# Refining an Antibody Fv Against the ParE Toxin, One Candidate at a Time

The surface covered here is mostly helical: a greasy strip of aliphatic and aromatic side chains, extended by a neighbouring strand and edged with charged and polar residues. It belongs to ParE, the toxin of a type II toxin-antitoxin system (parDE) from Cyclonatronum. The binder is an antibody Fv, with a heavy chain (H:) and a light chain (L:). All structures and binding outcomes below are computed with a model, not measured at the bench.

Target, ParE: MRVTFQPAAQKEMFESVAYYEQKDHGLGSKFLYEIDSTLSLISAYPESGTLLNAYARRVLLKGFPFGVVYRIYNNQIVILAIMHLRRKPNYWVKRS

Starting binder, heavy then light chain: VH: EVQLVESGGGLVQPGGSLRLSCAASGYTFDLYSMNWVRQAPGKGLEWVGDIDPDDGSTNYNQNFKDRFTISRDKSKNTAYLQMNSLRAEDTAVYYCARPLLVLPPFNALRYWGQGTLVTVSS VL: DIQMTQSPSSLSASVGDRVTITCRASESLSYDGYDALNWFQQKPGKAPKLLIYSAYIRDSGVPSRFSGSGSGTDFTLTISSLQPEDFATYYCHQNLKSPWAFGQGTKVEIK

A model of the two together, with the target as the first chain:
């Protein structure tokens, strides 16, 4: 199942990669590998994420304080947020 | 673990045809593009093209226009490179490669097969 | 199409030397605060190995002596202290636009 990113989710991912790589050399790459592992899990088991509302689900990143918020639309996985867990739970809901 | 294995290389006469296979395992096949890259003996790397395994759409290096076709079989987790009207200059090791992540610019070609040699000679 | 030019085509160096390889793109590789520029190492008879992606992000397991820098059209791969296992050919690669393209390669040889 093909994965696409909402623009705001892409920006969140880019900002987080820059933050971690600046914090510690190689940490941005580790963050991206955990994103990749999480996307593979979602692709294999699209309904495994915790349901957040009528359409969106979340899977937590291993080793980072983030969740991947997604929906399934037109047989594609649409990434709605790369959400830091300290943010308000529903800040992304208008991104559908 | 991600594994890519090319096969189908060998000796072929000029004007001939050959189909290469790239068998993929250890990941969700449809999630990532599959890329073909070749390297002539003593030469650099040359991108041949790619395929989106989900919908089958392809992009090609124009140097191979109308001679090479990339395809896939989702049920076998396999991509193919069909090469027609082969010339001596097509002699190369052919690699398949998969990106790290789907999203640019993080879609660098992280995972490579071992390569398969195609020799075009009389 | 985007053209990729590496310099030098080859170099000779000793273990412990600092090695610098440059790559120039015919148009900007900028993508939303990142650059679509990657570096690969290749040893004879082996597939290319990803070292650096997005101009500066070191791939997992790549030694810290490898670093990437630059932006836009001009990029540099640096090996801070060359090791015996670093004698290889290095390629830059752009993944901004189809068709993707490699530089012609830089062969790093033992002096």

Residues are counted sequentially along each chain shown. In the starting model, CDR-H3 supplies the greasy centre: H:Leu101, H:Leu103 and H:Phe106 lie against target residues including Phe5, Met13, Phe14 and Leu32. CDR-H2 brings acids to target Arg2. The light chain covers the far side, around target Glu21, Ser29 and Tyr33. Each candidate below is built on the current lead, which at first is the starting design.

## 1. H:T28A/L:R58L

This candidate pairs a substitution in CDR-H1 with one in CDR-L2. The H:T28A/L:R58L form of the binder is predicted to grip the target more tightly, and it becomes the current lead. H:Thr28 touches target Ser43, and H:Ala28 gives that up. L:Arg58 has only loose contacts near Glu21, His25 and Ser29, whereas L:Leu58 packs against His25 and its backbone hydrogen-bonds to Glu21. The new light-chain contacts may account for the gain, but the two substitutions are not separated.

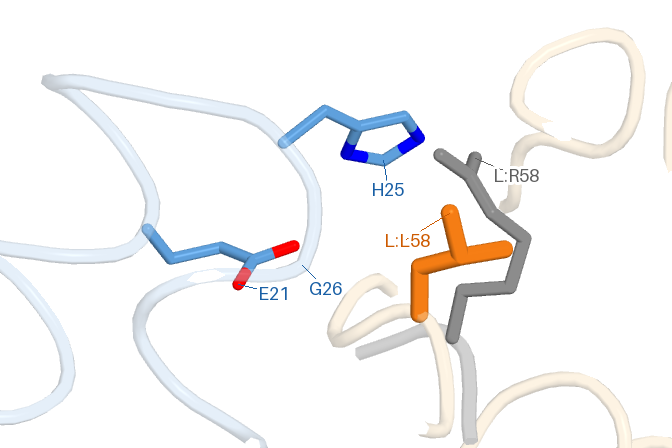
L:R58L beside target Glu21, His25 and Gly26, with the old side chain in gray, the new one in orange and the target residues in blue. The close-ups each come from a single predicted structure, whose polar contacts are dashed; only those that persist from model to model count as bonds in the text.

## 2. H:D55I/H:L103Q

One substitution is in CDR-H2, the other in CDR-H3. With H:D55I/H:L103Q in place, the binder appears, in the model, to roughly match the running best; the lead is unchanged. H:Asp55 forms a salt bridge with target Arg2, which H:Ile55 only grazes. H:Gln103 keeps the packing of H:Leu103 on Phe5, Gln10 and Met13 and adds a hydrogen bond to Gln10. The lost charge pair and the new polar contact may offset each other.

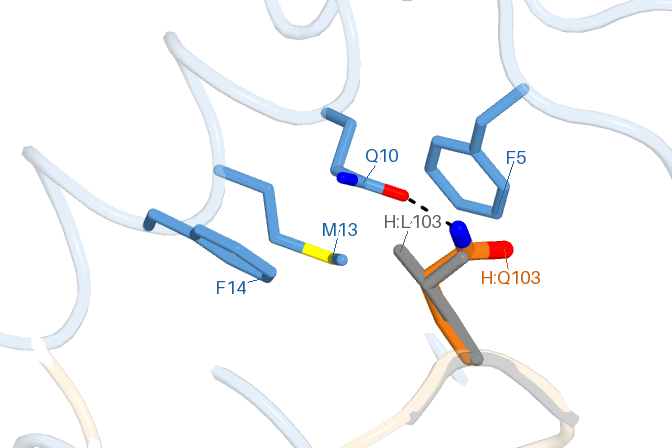
H:L103Q beside target Phe5, Gln10, Met13 and Phe14.

## 3. L:I57L

This substitution in CDR-L2 swaps one aliphatic side chain for another. One would expect the L:I57L variant, compared with the running best, to bind the target about as tightly, so the lead stays. L:Ile57 packs on target Glu21 and Ser29; L:Leu57 keeps Glu21 and trades Ser29 for Val17. Elsewhere, H:Leu103 gains packing on Phe14 while L:Leu58 loses its backbone hydrogen bond to Glu21. The similar size and greasiness of the two side chains probably explain the small effect.

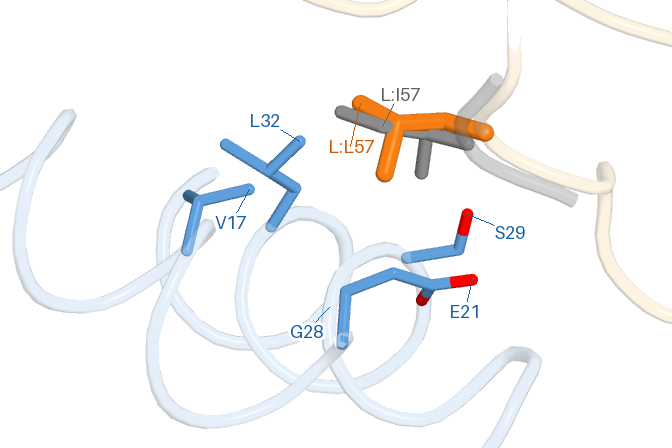
L:I57L beside target Val17, Glu21, Gly28, Ser29 and Leu32.

## 4. L:D59Q

Also in CDR-L2, this substitution replaces an acid with a neutral amide. Where L:D59Q is made, this binder's predicted affinity slips, and the lead is retained. L:Asp59 hydrogen-bonds to target Tyr33, while L:Gln59 merely brushes Ser29. Other Tyr33 contacts go too: packing from H:Leu100 and L:Ser60, and the hydrogen bond from H:Arg110. The likely reason is that the polar partnership with Tyr33 is not replaced.

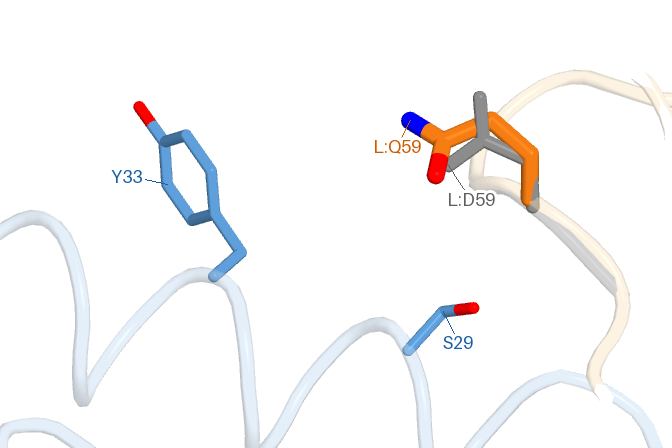
L:D59Q beside target Ser29 and Tyr33.

## 5. H:L31A/H:L103V

Two greasy side chains are trimmed, one in CDR-H1 and one in CDR-H3. Due to H:L31A/H:L103V, the interaction is undermined, according to the prediction; the lead does not change. H:Leu31 packs on target Val3, but H:Ala31 has only light contacts around Met1, Arg2, Val3 and Ser43. H:Val103 still packs on Phe5, Gln10 and Met13, and reaches Phe14. New contacts also appear from H:Ala28 to Ser43, H:Asp54 to Arg2 and H:Arg110 to Tyr33. Lost greasy surface at position 31 may be the cause, though the pair leaves this open.

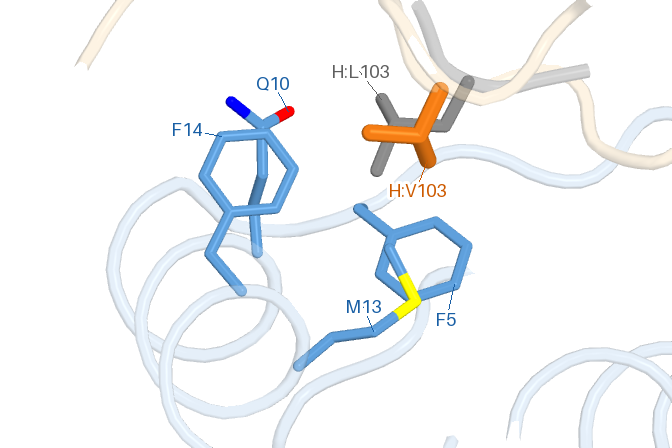
H:L103V beside target Phe5, Gln10, Met13 and Phe14.

## 6. L:Y34R

In CDR-L1, an aromatic side chain gives way to a long, positively charged one. Honestly, the L:Y34R mutant looks like a wash in the predictions, and the lead stands. The side chain of L:Tyr34 hydrogen-bonds to the backbone of target Phe14 and Ala18 and packs on Phe14. L:Arg34 loses the hydrogen bonds but keeps the packing, and H:Leu103 now touches Phe14 as well. That retained cover over Phe14 may be what limits the damage.

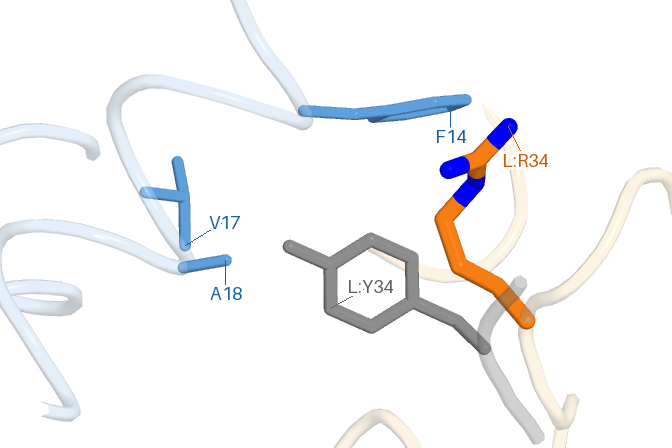
L:Y34R beside target Phe14, Val17 and Ala18.

## 7. H:D52F/H:R98E

This candidate places an aromatic in CDR-H2 and reverses a charge in CDR-H3. The H:D52F/H:R98E form of the binder is predicted to grip the target far less tightly, so the lead holds. H:Asp52 forms a salt bridge with target Arg2, and H:Arg98 lies loosely near Asp36. With both replaced, the model no longer places the binder reliably, so the new contacts cannot be read. Phenylalanine cannot pair with Arg2, and glutamate shares Asp36's negative charge; either change could contribute.

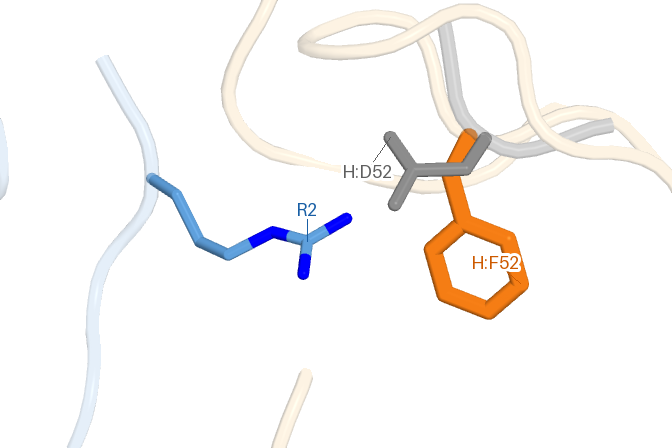
H:D52F beside target Arg2.

## 8. H:F106W

Here one CDR-H3 aromatic is exchanged for a larger one. With H:F106W in place, the binder appears, by prediction, to underperform the running best, which remains the lead. H:Phe106 packs on target Met13, Phe14, Val17 and Leu32, and H:Trp106 packs on the same four. The contacts therefore do not explain the loss; the extra bulk may fit less comfortably.

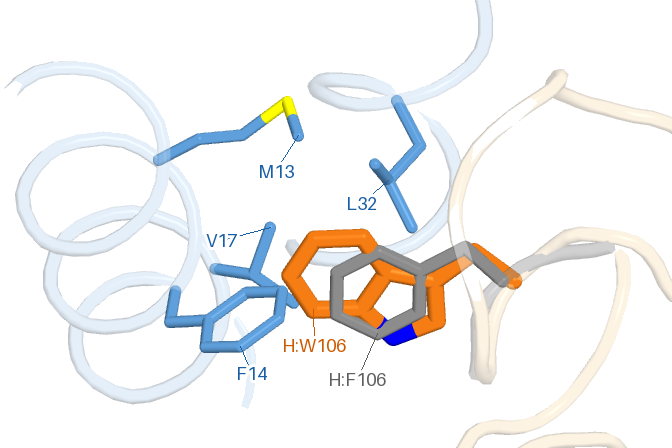
H:F106W beside target Met13, Phe14, Val17 and Leu32.

## 9. H:V102F

This CDR-H3 substitution turns a small aliphatic side chain into a large aromatic one. One would expect the H:V102F variant, compared with the running best, to bind the target more tightly, and it becomes the current lead. H:Val102 has no lasting contact with the target; H:Phe102 packs on Val3, Phe5 and Leu39. H:Asp54 also gains packing on Arg2 and H:Leu100 on Leu32, while H:Leu103 loses Met13. The new greasy contact is the likeliest source of the gain.

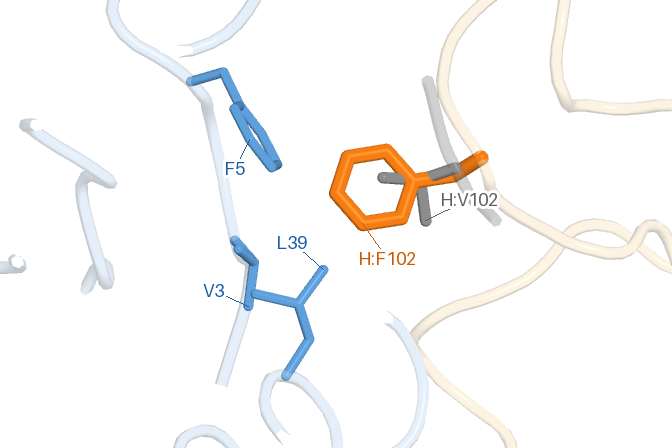
H:V102F beside target Val3, Phe5 and Leu39.

## 10. H:L101E

Next door in CDR-H3, a greasy side chain becomes an acid. Where H:L101E is made, this binder's predicted affinity slips, and the lead is kept. H:Leu101 packs on target Met13 and Asp36; H:Glu101 sits close to Asp36 with the same negative charge. H:Leu103 regains Met13, L:Leu58 packs on Gly26 and the backbone of L:Phe66 hydrogen-bonds to His25, but H:Asp54 loses its packing on Arg2. Charge repulsion at Asp36 probably outweighs the gains.

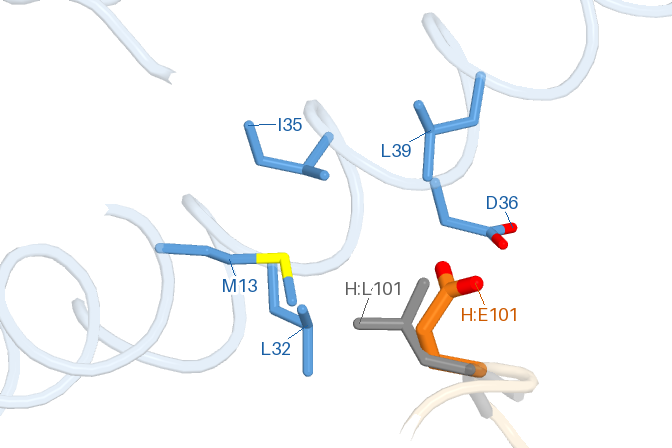
H:L101E beside target Met13, Leu32, Ile35, Asp36 and Leu39.

## 11. H:D52S

Position 52 of CDR-H2 returns, this time changed alone and to a small polar residue. Due to H:D52S, the interaction is predicted to be largely undisturbed, and the lead is unchanged. The salt bridge from H:Asp52 to target Arg2 disappears, and H:Ser52 makes no lasting contact in its place. Nearby H:Asp54 and H:Asp55 may still supply enough negative charge for Arg2.

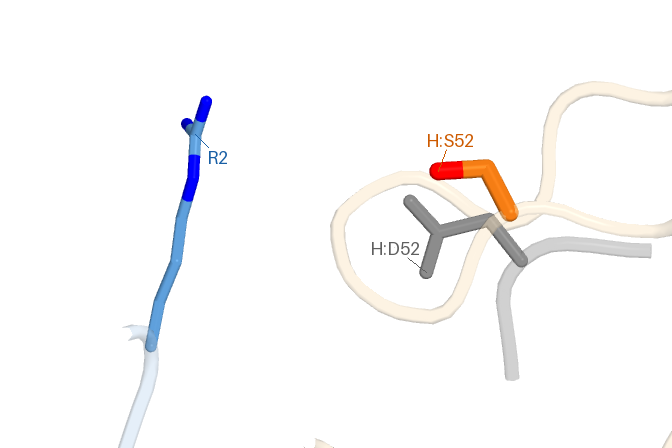
H:D52S beside target Arg2.

## 12. H:F106L

The CDR-H3 position tried earlier with tryptophan now receives a smaller, aliphatic side chain. Honestly, the H:F106L mutant looks like a wash on the model's reckoning, so the lead stays. H:Leu106 keeps the packing of H:Phe106 on target Phe14 and Leu32 but gives up Met13 and Val17. A greasy side chain seems to suffice here, even without the aromatic ring.

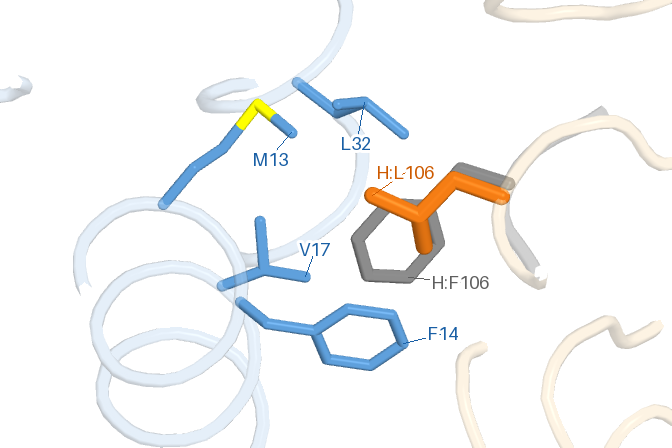
H:F106L beside target Met13, Phe14, Val17 and Leu32.

## 13. H:F106T/L:I57F

This candidate puts a small polar residue in CDR-H3 and an aromatic in CDR-L2. The H:F106T/L:I57F form of the binder is predicted to grip the target less tightly, and the lead remains. H:Thr106 keeps only Leu32 of the four target residues that H:Phe106 packs on. L:Phe57 keeps Glu21 and adds Val17 and Ala18, but L:Tyr53 loses Ser29 and L:Tyr56 loses Glu21. Small heavy-chain gains appear at Ser40, Leu39 and Ile35. Lost greasy contact at 106 may matter, but the pair does not isolate it.

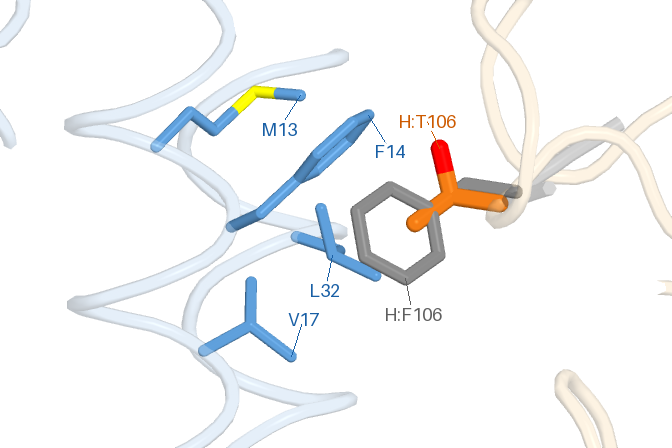
H:F106T beside target Met13, Phe14, Val17 and Leu32.

## 14. H:L103V

A CDR-H3 substitution seen earlier in a pair is now made alone, with H:Phe102 beside it. With H:L103V in place, the binder appears, in the model, to outbind the running best, and it becomes the current lead. H:Leu103 and H:Val103 both pack on target Phe5 and Gln10, so the contacts do not explain the gain. A slightly smaller side chain may simply fit better next to H:Phe102. The result also makes H:L31A the likelier culprit in the earlier pair, although the background has changed.

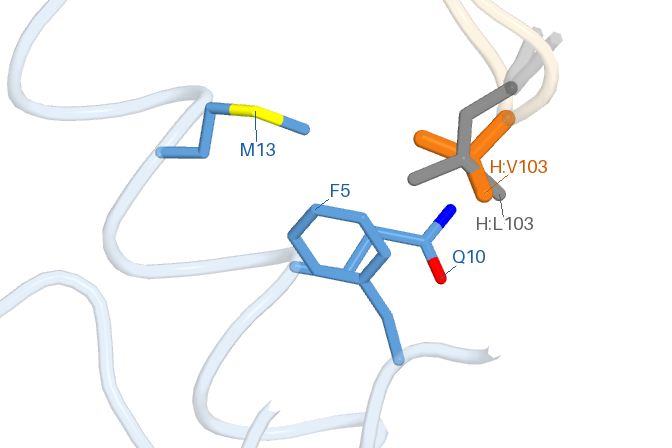
H:L103V beside target Phe5, Gln10 and Met13.

## 15. H:F106V

Position 106 of CDR-H3 now takes a still shorter aliphatic side chain. One would expect the H:F106V variant, compared with the running best, to bind the target about as tightly, so the lead is unchanged. H:Val106 keeps Leu32 but loses target Met13, Phe14 and Val17. Meanwhile, H:Leu101 gains Leu39 and L:Ser54 gains Phe14. These new contacts, and the greasy character kept at 106, may compensate.

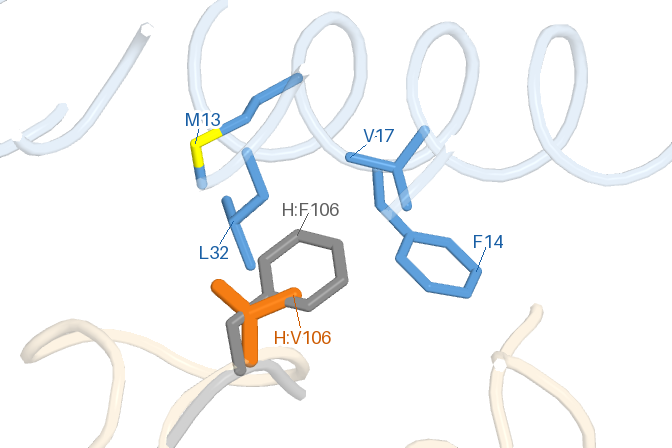
H:F106V beside target Met13, Phe14, Val17 and Leu32.

## 16. H:Y111L/L:Y34N

Two tyrosines are replaced, one in CDR-H3 and one in CDR-L1. Where H:Y111L/L:Y34N is made, this binder's predicted affinity slips, and the lead stands. H:Tyr111 has a loose contact with target Tyr33, which H:Leu111 loses. L:Tyr34 packs on Phe14, but L:Asn34 only skims it. H:Val103 gains Met13 and Phe14 and H:Arg110 packs on Tyr33, while the backbone hydrogen bond from H:Pro104 to Gln10 is lost. Weaker cover over Phe14 may contribute, but the two substitutions are not separated.

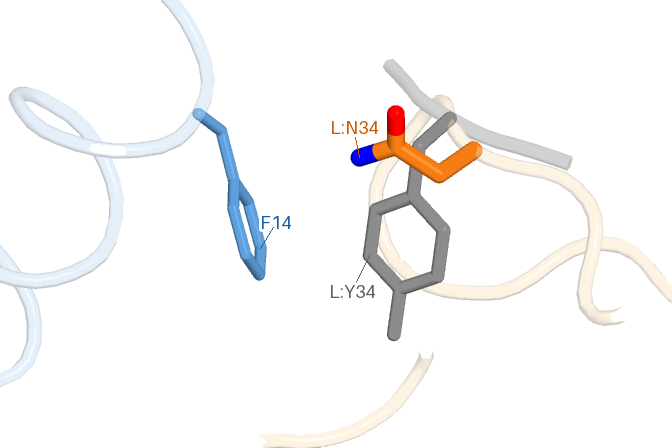
L:Y34N beside target Phe14.

## The overall best

The best design is the lead from candidate 14, carrying H:T28A, H:V102F, H:L103V and L:R58L. It is predicted to bind far better than the starting design, and its modelled interface is confident.

Final binder, heavy then light chain: VH: EVQLVESGGGLVQPGGSLRLSCAASGYAFDLYSMNWVRQAPGKGLEWVGDIDPDDGSTNYNQNFKDRFTISRDKSKNTAYLQMNSLRAEDTAVYYCARPLLFVPPFNALRYWGQGTLVTVSS VL: DIQMTQSPSSLSASVGDRVTITCRASESLSYDGYDALNWFQQKPGKAPKLLIYSAYILDSGVPSRFSGSGSGTDFTLTISSLQPEDFATYYCHQNLKSPWAFGQGTKVEIK

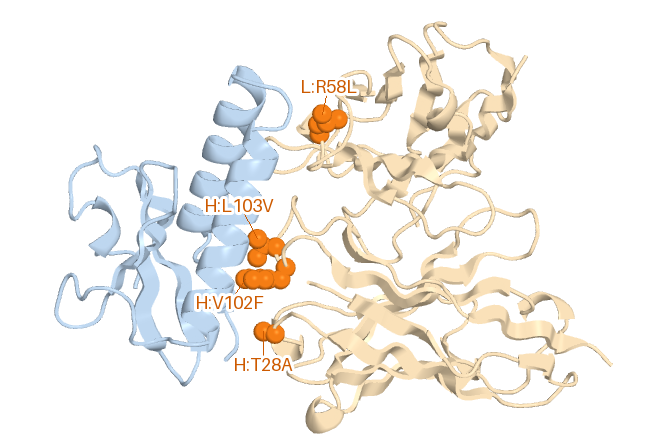
The whole final complex, with the target in pale blue, the binder in pale orange and the side chains that differ from the start as orange spheres.

## What this target wants from a binder

The predictions favor a greasy CDR-H3 centre. Position H:102 gives the clearest lesson: phenylalanine reaches target Val3, Phe5 and Leu39, where valine reaches nothing. Beside it, valine is favored over leucine at H:103. H:101 should stay greasy, since an acid there faces Asp36. At H:106, phenylalanine, leucine and valine are predicted to be about equal, while tryptophan is worse; threonine fares poorly too, but only in a pair. Leucine at H:31 looks worth keeping, with similar doubt.

Around Arg2, acids in CDR-H2 make sensible partners, yet no single one looks essential: H:D52S costs little, as does H:D55I when paired with H:L103Q. Phenylalanine at H:52 is best avoided, although its large predicted loss came alongside H:R98E.

On the light chain, L:Asp59 deserves protection for its hydrogen bond to Tyr33. Leucine at L:58 is a reasonable choice near Glu21 and His25, though its benefit was never separated from that of H:T28A. At L:57, isoleucine and leucine are interchangeable. At L:34, a side chain that packs on Phe14 is the safer choice: arginine does so and holds level, whereas asparagine does not and falls behind, albeit in a pair.